User: What is the target, and where does the binder sit?

Expert: It is a bacterial YaeQ family protein, possibly just one domain. The site is a surface of strands and adjoining loops, bearing tyrosines, small polar residues and several acidic side chains. Every structure and outcome here is a model prediction, not a measurement.

User: These are the starting sequences.

Target: MGTGATLYRFEIELSDSDRHVYETLELRVARHPSESTAFLIVRVLAYCLEFAPGLEFSKGGISDTDEPALSLRDLTGQRLAWIEIGAPSADRLHRASKSTPRVALYTDRRLELLRTPLEGERIHRASSIQVLCFPQAFLKALEPTLDRNPRWQVSISDAHLYVTAADQSFDMPLERSPLLEE

Minibinder, 94 residues: MEEELREEGRRFTRSLIKSAPRAYIFLGKGLYEISDLGPEELEKELKKLQKKLEDKYGVKLSMFQIASIAFLNFSSLPGSKPQRNIEKVVRRYL

How do they meet?

Expert: The binder's helix 1 runs past the target's Asp158, Tyr162 and Ser155. Helix 2 covers target Glu13, Ser15, Gln153, Thr164 and Tyr22, while helix 4 reaches Ser17, Asp18 and His20. Each variant is made from, and compared with, the best design so far: the incumbent.

User: What does R14Y/N73K do?

Expert: It is predicted to weaken binding sharply. The binder's Arg14 lies against target Tyr162 and hydrogen-bonds to it, and its Asn73 hydrogen-bonds to target Ser17. The variant has no reliable placement, so its new contacts are unknown.

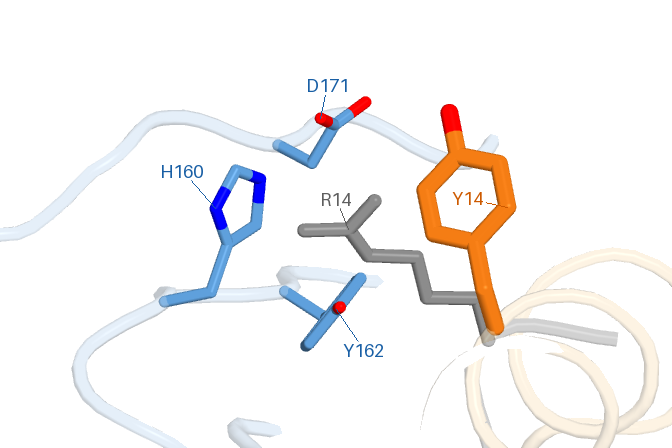
R14Y beside target His160, Tyr162 and Asp171, with the old side chain gray, the new orange and target residues blue. These views use one predicted model apiece and draw its polar contacts as dashes; the discussion ignores those that don't recur across predictions.

User: And R14L/I17V/K29W/N73D?

Expert: This is predicted to be very damaging, with no dependable binding geometry. Leucine cannot reproduce Arg14's hydrogen bond, and valine shortens binder Ile17, which touches target Ser155 and Tyr162. Either may matter, as may the other edits.

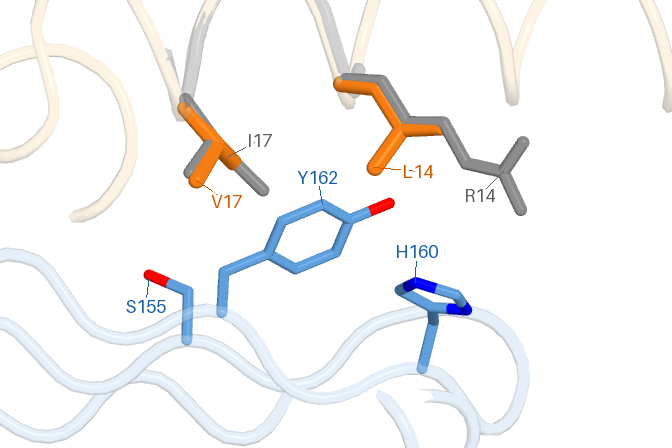
R14L/I17V overlaid on the incumbent's pose, near target Ser155, His160 and Tyr162.

User: How does I17A/R22A/L77H fare?

Expert: It is predicted to weaken binding. In the binder, Ala17 keeps target Tyr162 but loses Ser155, Ala22 gives up the salt bridge to target Glu13, and His77 only grazes target His20. Hydrogen bonds from binder Tyr24 and Ser76 to target Ser17 also vanish, suggesting a looser fit overall.

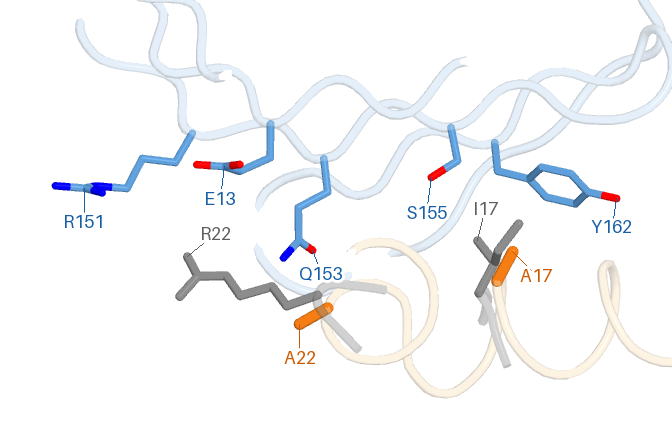
I17A/R22A with target Glu13, Arg151, Gln153, Ser155 and Tyr162.

User: What about R6E/R14K/K18Q/L72I?

Expert: The edits are predicted to weaken binding severely, and the complex becomes uncertain. Binder Arg6 forms a salt bridge with target Asp158, which glutamate might repel. Lysine retains Arg14's charge but lacks its flat guanidinium group.

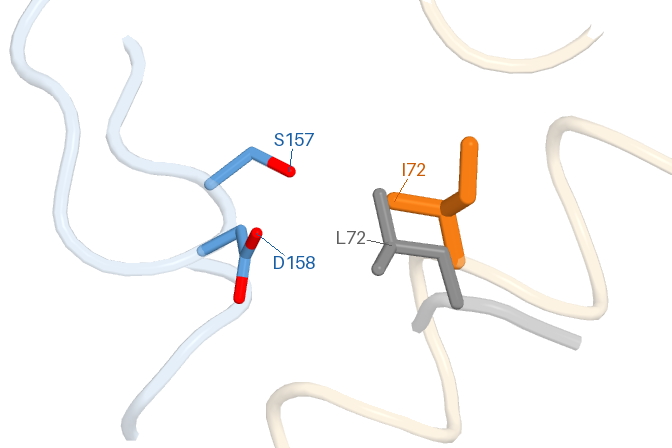
L72I overlaid on the incumbent's pose, near target Ser157 and Asp158.

User: And R14F/P21L/G28R/L77M?

Expert: They are predicted to be highly damaging, leaving no credible docking. Besides losing Arg14, helix 1's link to target Tyr162, the binder gains bulk at Pro21, which rests on target Gln153 and Thr164, and at Gly28, beside target Tyr22. Crowding is one possibility.

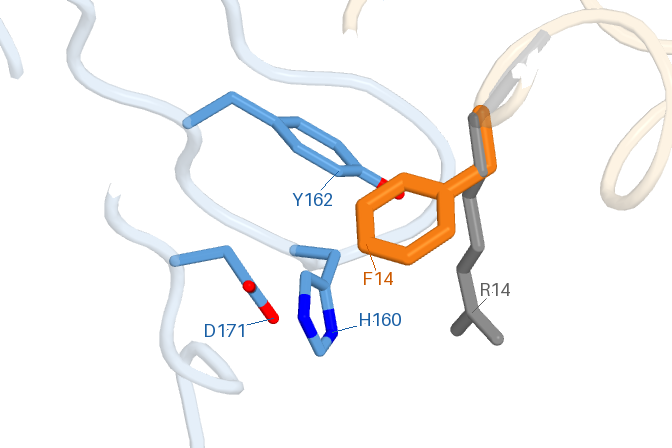
R14F overlaid on the incumbent's pose, near target His160, Tyr162 and Asp171.

User: What happens with K18F/P21A/K29Y/L77A?

Expert: Binding is predicted to weaken greatly, with no trustworthy arrangement to inspect. Alanines trim the binder side chains that meet target Gln153, Thr164 and His20, while two lysines become aromatic. The cause cannot be singled out.

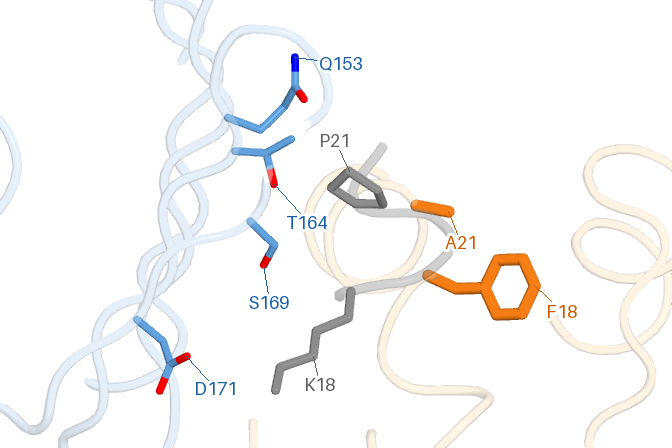
P21A/K18F overlaid on the incumbent's pose, near target Gln153, Thr164, Ser169 and Asp171.

User: How about R14P/Y24W?

Expert: The pair is predicted to be severely damaging, and its placement is unresolved. Proline could distort helix 1 as well as removing arginine's contacts. Tryptophan is bulkier than binder Tyr24 and lacks the hydroxyl available to bond with target Ser17.

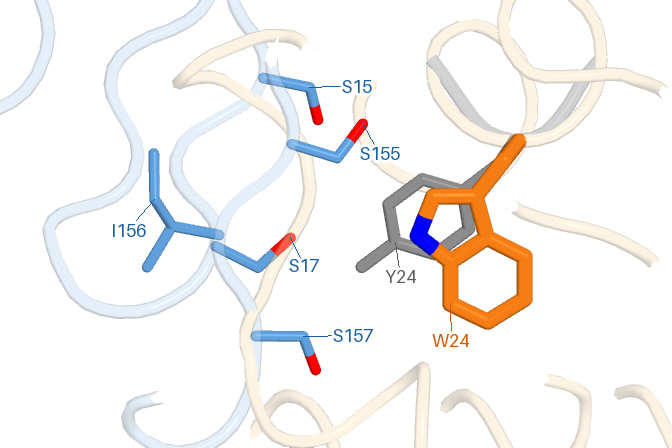
Y24W overlaid on the incumbent's pose, near target Ser15, Ser17, Ser155, Ile156 and Ser157.

User: And R6Y/R22K/S76T?

Expert: This is predicted to strengthen binding and becomes the incumbent. On helix 4, Thr76 preserves serine's hydrogen bonds to the target's Ser17 backbone and His20, and its contact with Asp18. The added methyl may steady that fit. Binder Tyr6 and Lys22 lose the salt bridges to target Asp158 and Glu13, so those appear dispensable, though the contacts do not explain the gain.

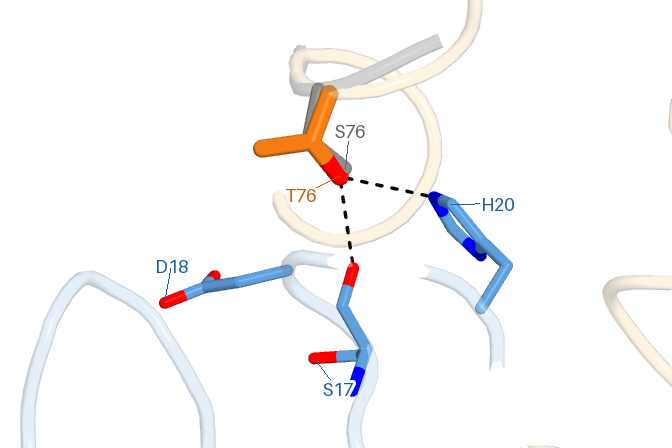
S76T with target Ser17, Asp18 and His20.

User: What does R10V/L72M/T76K do?

Expert: It is predicted to be damaging. Binder Val10 still touches target Asp158 but cannot form a salt bridge, and Lys76 retains target Asp18 while losing threonine's hydrogen bonds. Binder Tyr6 gains a hydrogen bond to Asp158, apparently too little compensation.

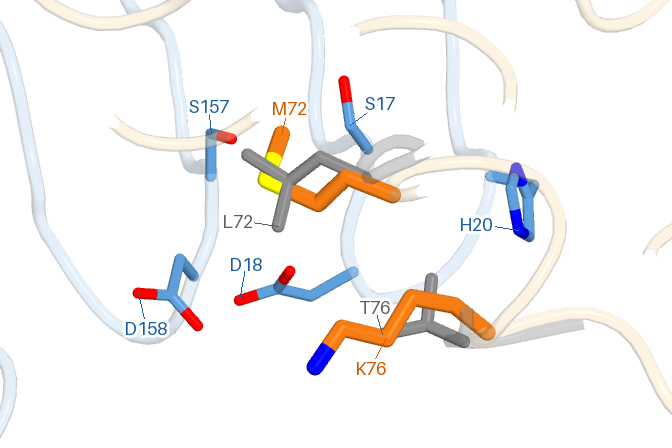
T76K/L72M with target Ser17, Asp18, His20, Ser157 and Asp158.

User: And A20N/N73H/T76N/V90I?

Expert: These are predicted to weaken binding substantially. Binder His73 reaches target Ser17, His20 and Tyr22, hydrogen-bonding to the tyrosine. Binder Asn76 bonds to target Asp18 instead of Ser17 and His20, perhaps a poor exchange. Binder positions 20 and 90 make no lasting target contact.

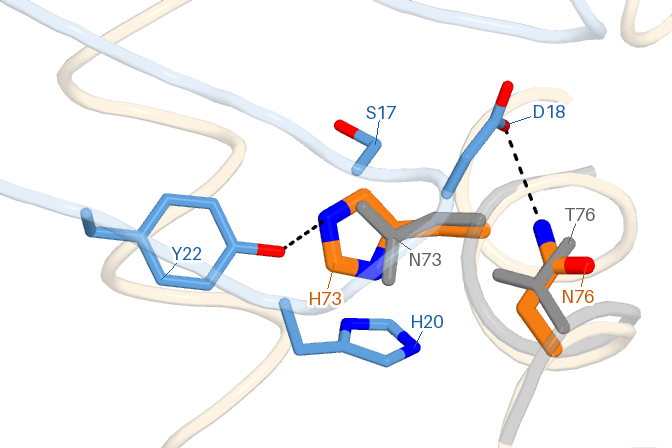
T76N/N73H with target Ser17, Asp18, His20 and Tyr22.

User: How does I17V/K22R/K29P compare?

Expert: It is predicted to be strongly damaging. Binder Val17 loses target Ser155, and the restored Arg22 merely brushes target Gln153 without recovering its salt bridge. Binder Pro29 still meets target Tyr22 but may strain helix 2, where Pro21 slips off Gln153.

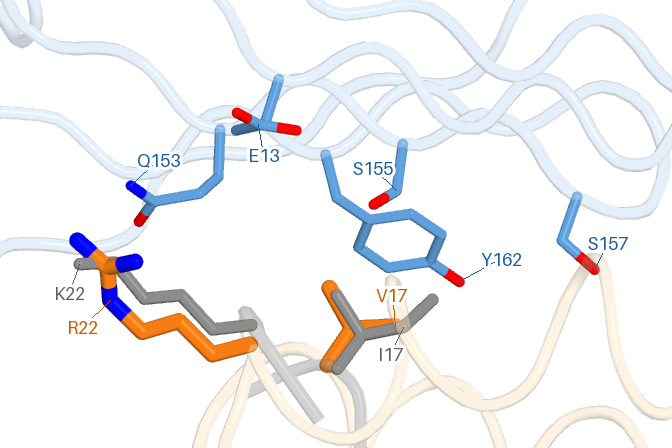
I17V/K22R with target Glu13, Gln153, Ser155, Ser157 and Tyr162.

User: What about R10K/K18L/D36A/L46I?

Expert: The set is predicted to be advantageous, and all its edits carry forward. Binder Lys10 maintains the salt bridge to target Asp158. Binder Leu18 gives up lysine's salt bridge to target Asp171 but stays against Tyr162, whose ring may suit a nonpolar neighbor. Binder Ala36 and Ile46 make no steady target contact, so any contribution is probably indirect.

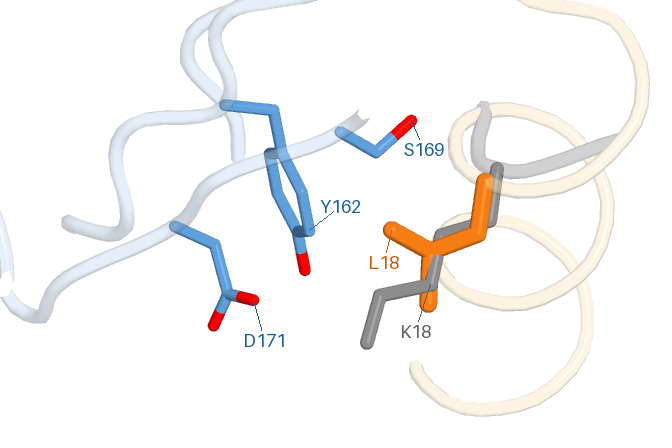
K18L with target Tyr162, Ser169 and Asp171.

User: And K10H/L18I/Y32F?

Expert: Binding is predicted to weaken drastically, and no convincing complex emerges. Histidine, usually neutral, is a doubtful replacement for Lys10 opposite target Asp158. The other edits alter the binder's side chains against target Tyr162, His20 and Tyr22, so blame cannot be assigned.

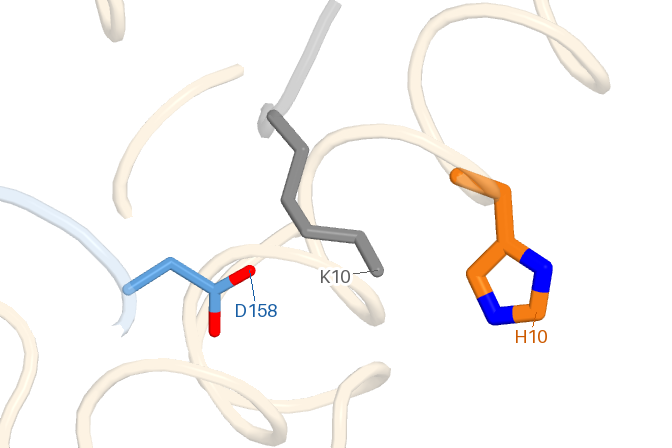
K10H overlaid on the incumbent's pose, near target Asp158.

User: What follows from Y6A/L18Q/K22D?

Expert: The variant is predicted to weaken binding considerably. Binder Gln18 leaves target Tyr162 and only skims Ser169 and Asp171. Binder Asp22 hardly reaches target Gln153 and brings negative charge near Glu13. Lost nonpolar contact and repulsion could both contribute.

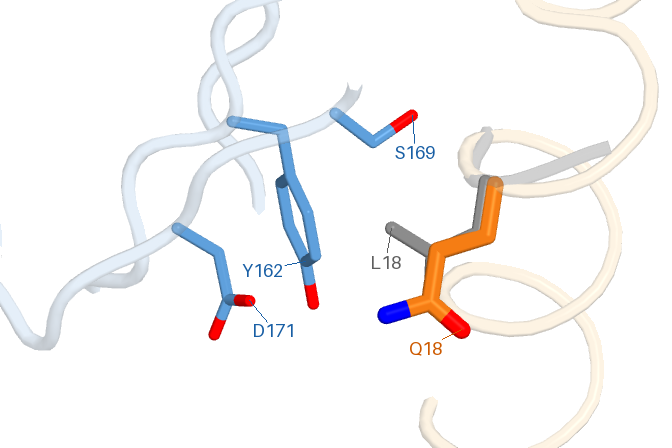
L18Q with target Tyr162, Ser169 and Asp171.

User: And P21A/I25V/K29R?

Expert: This is predicted to be very damaging, with no secure placement on the target. All the edits fall on helix 2. Shrinking binder Pro21 and Ile25 may leave gaps over target Glu13, Ser15, Gln153 and Thr164, though Arg29 could also be responsible.

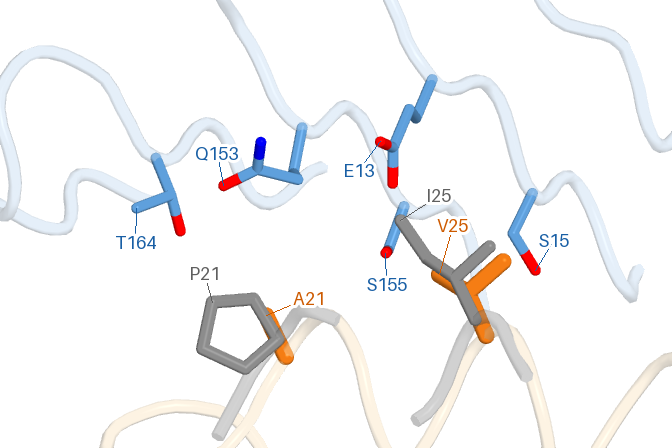
I25V/P21A overlaid on the incumbent's pose, near target Glu13, Ser15, Gln153, Ser155 and Thr164.

User: What does G28A/N73Q do?

Expert: It is predicted to strengthen binding, making it the new incumbent. Binder Ala28 rests against target Tyr22, which glycine scarcely reached, and alanine generally favors helices. Binder Asn73 had a backbone hydrogen bond to target His20, whereas the longer Gln73 touches Ser17 and hydrogen-bonds to Tyr22. Both edits engage that tyrosine, but their contributions cannot be separated.

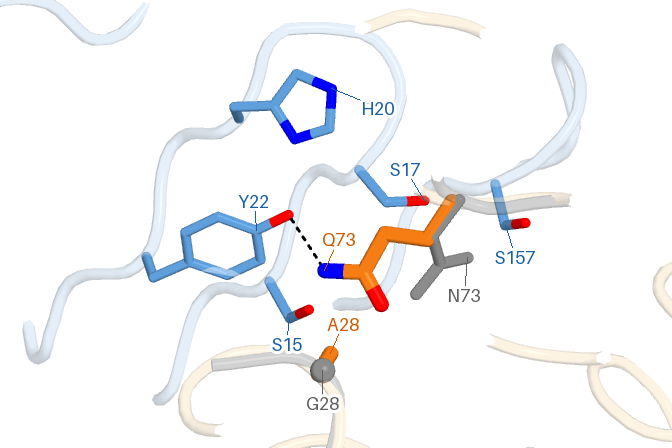
N73Q/G28A with target Ser15, Ser17, His20, Tyr22 and Ser157.

User: How about I25L/L72H/L77F?

Expert: That combination is predicted to weaken binding. Binder Leu25 keeps target Glu13, Ser15 and Gln153, Phe77 keeps target His20, and His72 gains target Asp158. The contacts do not account for the decline.

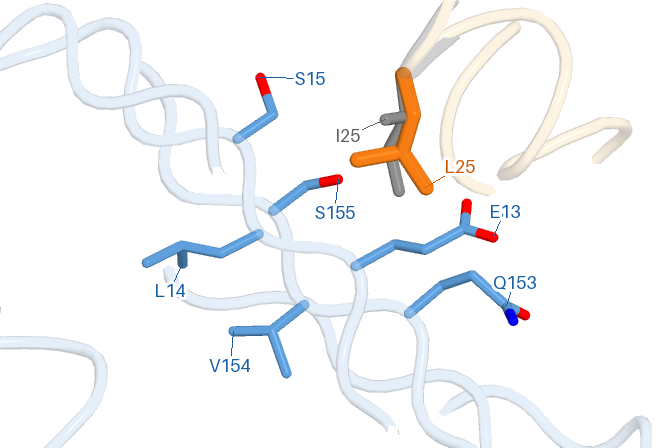
I25L with target Glu13, Leu14, Ser15, Gln153, Val154 and Ser155.

User: And I17L/T76L?

Expert: The pair is predicted to be heavily damaging. Binder Leu17 keeps isoleucine's partners, but Leu76 has no hydroxyl and loses the hydrogen bonds to target Ser17 and His20. Helix 2 also loses contacts with target Gln153, Glu13 and Tyr22, suggesting a wider shift.

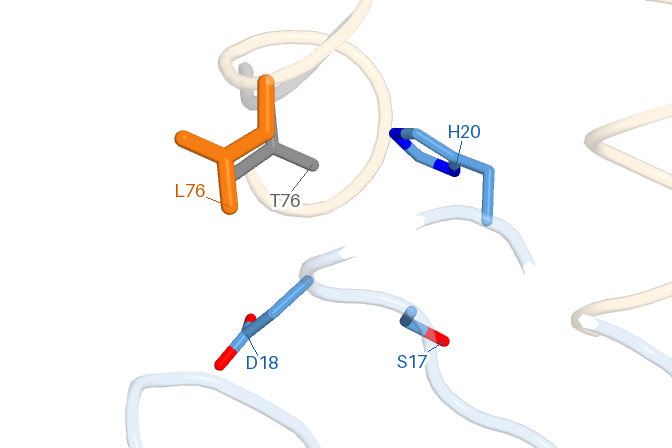
T76L with target Ser17, Asp18 and His20.

User: Which design is best overall?

Expert: The incumbent carrying R6Y/R10K/K18L/R22K/G28A/D36A/L46I/N73Q/S76T. It is predicted to bind far more strongly than the start, and its interface is modelled with confidence.

Final sequence: MEEELYEEGKRFTRSLILSAPKAYIFLAKGLYEISALGPEELEKEIKKLQKKLEDKYGVKLSMFQIASIAFLQFSTLPGSKPQRNIEKVVRRYL

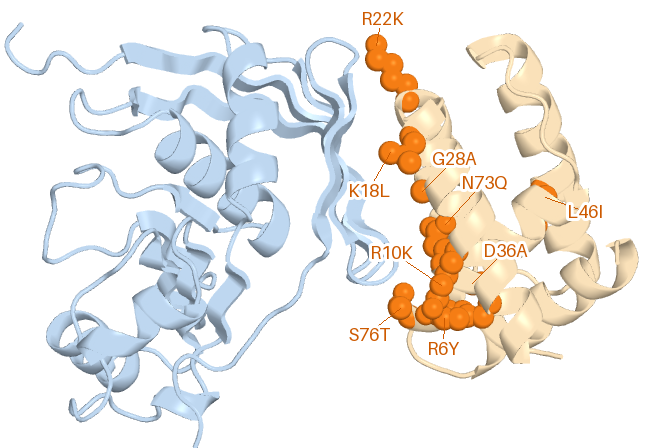
The final complex, with the target pale blue, the binder pale orange and side chains differing from the start as orange spheres.

User: What does this target want from a binder?

Expert: On helix 1, the predictions favor a positive side chain at position 10 for target Asp158, to which binder Tyr6 also hydrogen-bonds in the final design. They favor Arg14, nonpolar Ile17 and Leu18 around target Tyr162, with Arg14 also forming a salt bridge to target Asp171.

On helix 2, they favor compact Pro21 and branched Ile25 over the target's strands, Lys22 at target Gln153, and Tyr24 at target Ser155. Small Ala28, long Lys29 and aromatic Tyr32 flank target Tyr22, which also hydrogen-bonds with Gln73 on helix 4. Position 76 suits a small hydroxyl-bearing residue that bonds to the target's Ser17 backbone and His20, with Leu77 alongside.

The predictions argue against replacing binder Arg14, Ile17, Pro21, Ile25 or Lys29, removing the charge at 10 or the hydroxyl at 76, and placing acids or mid-helix prolines on the binding face. Because every variant combines edits, these preferences are inferences from recurring patterns and chemistry.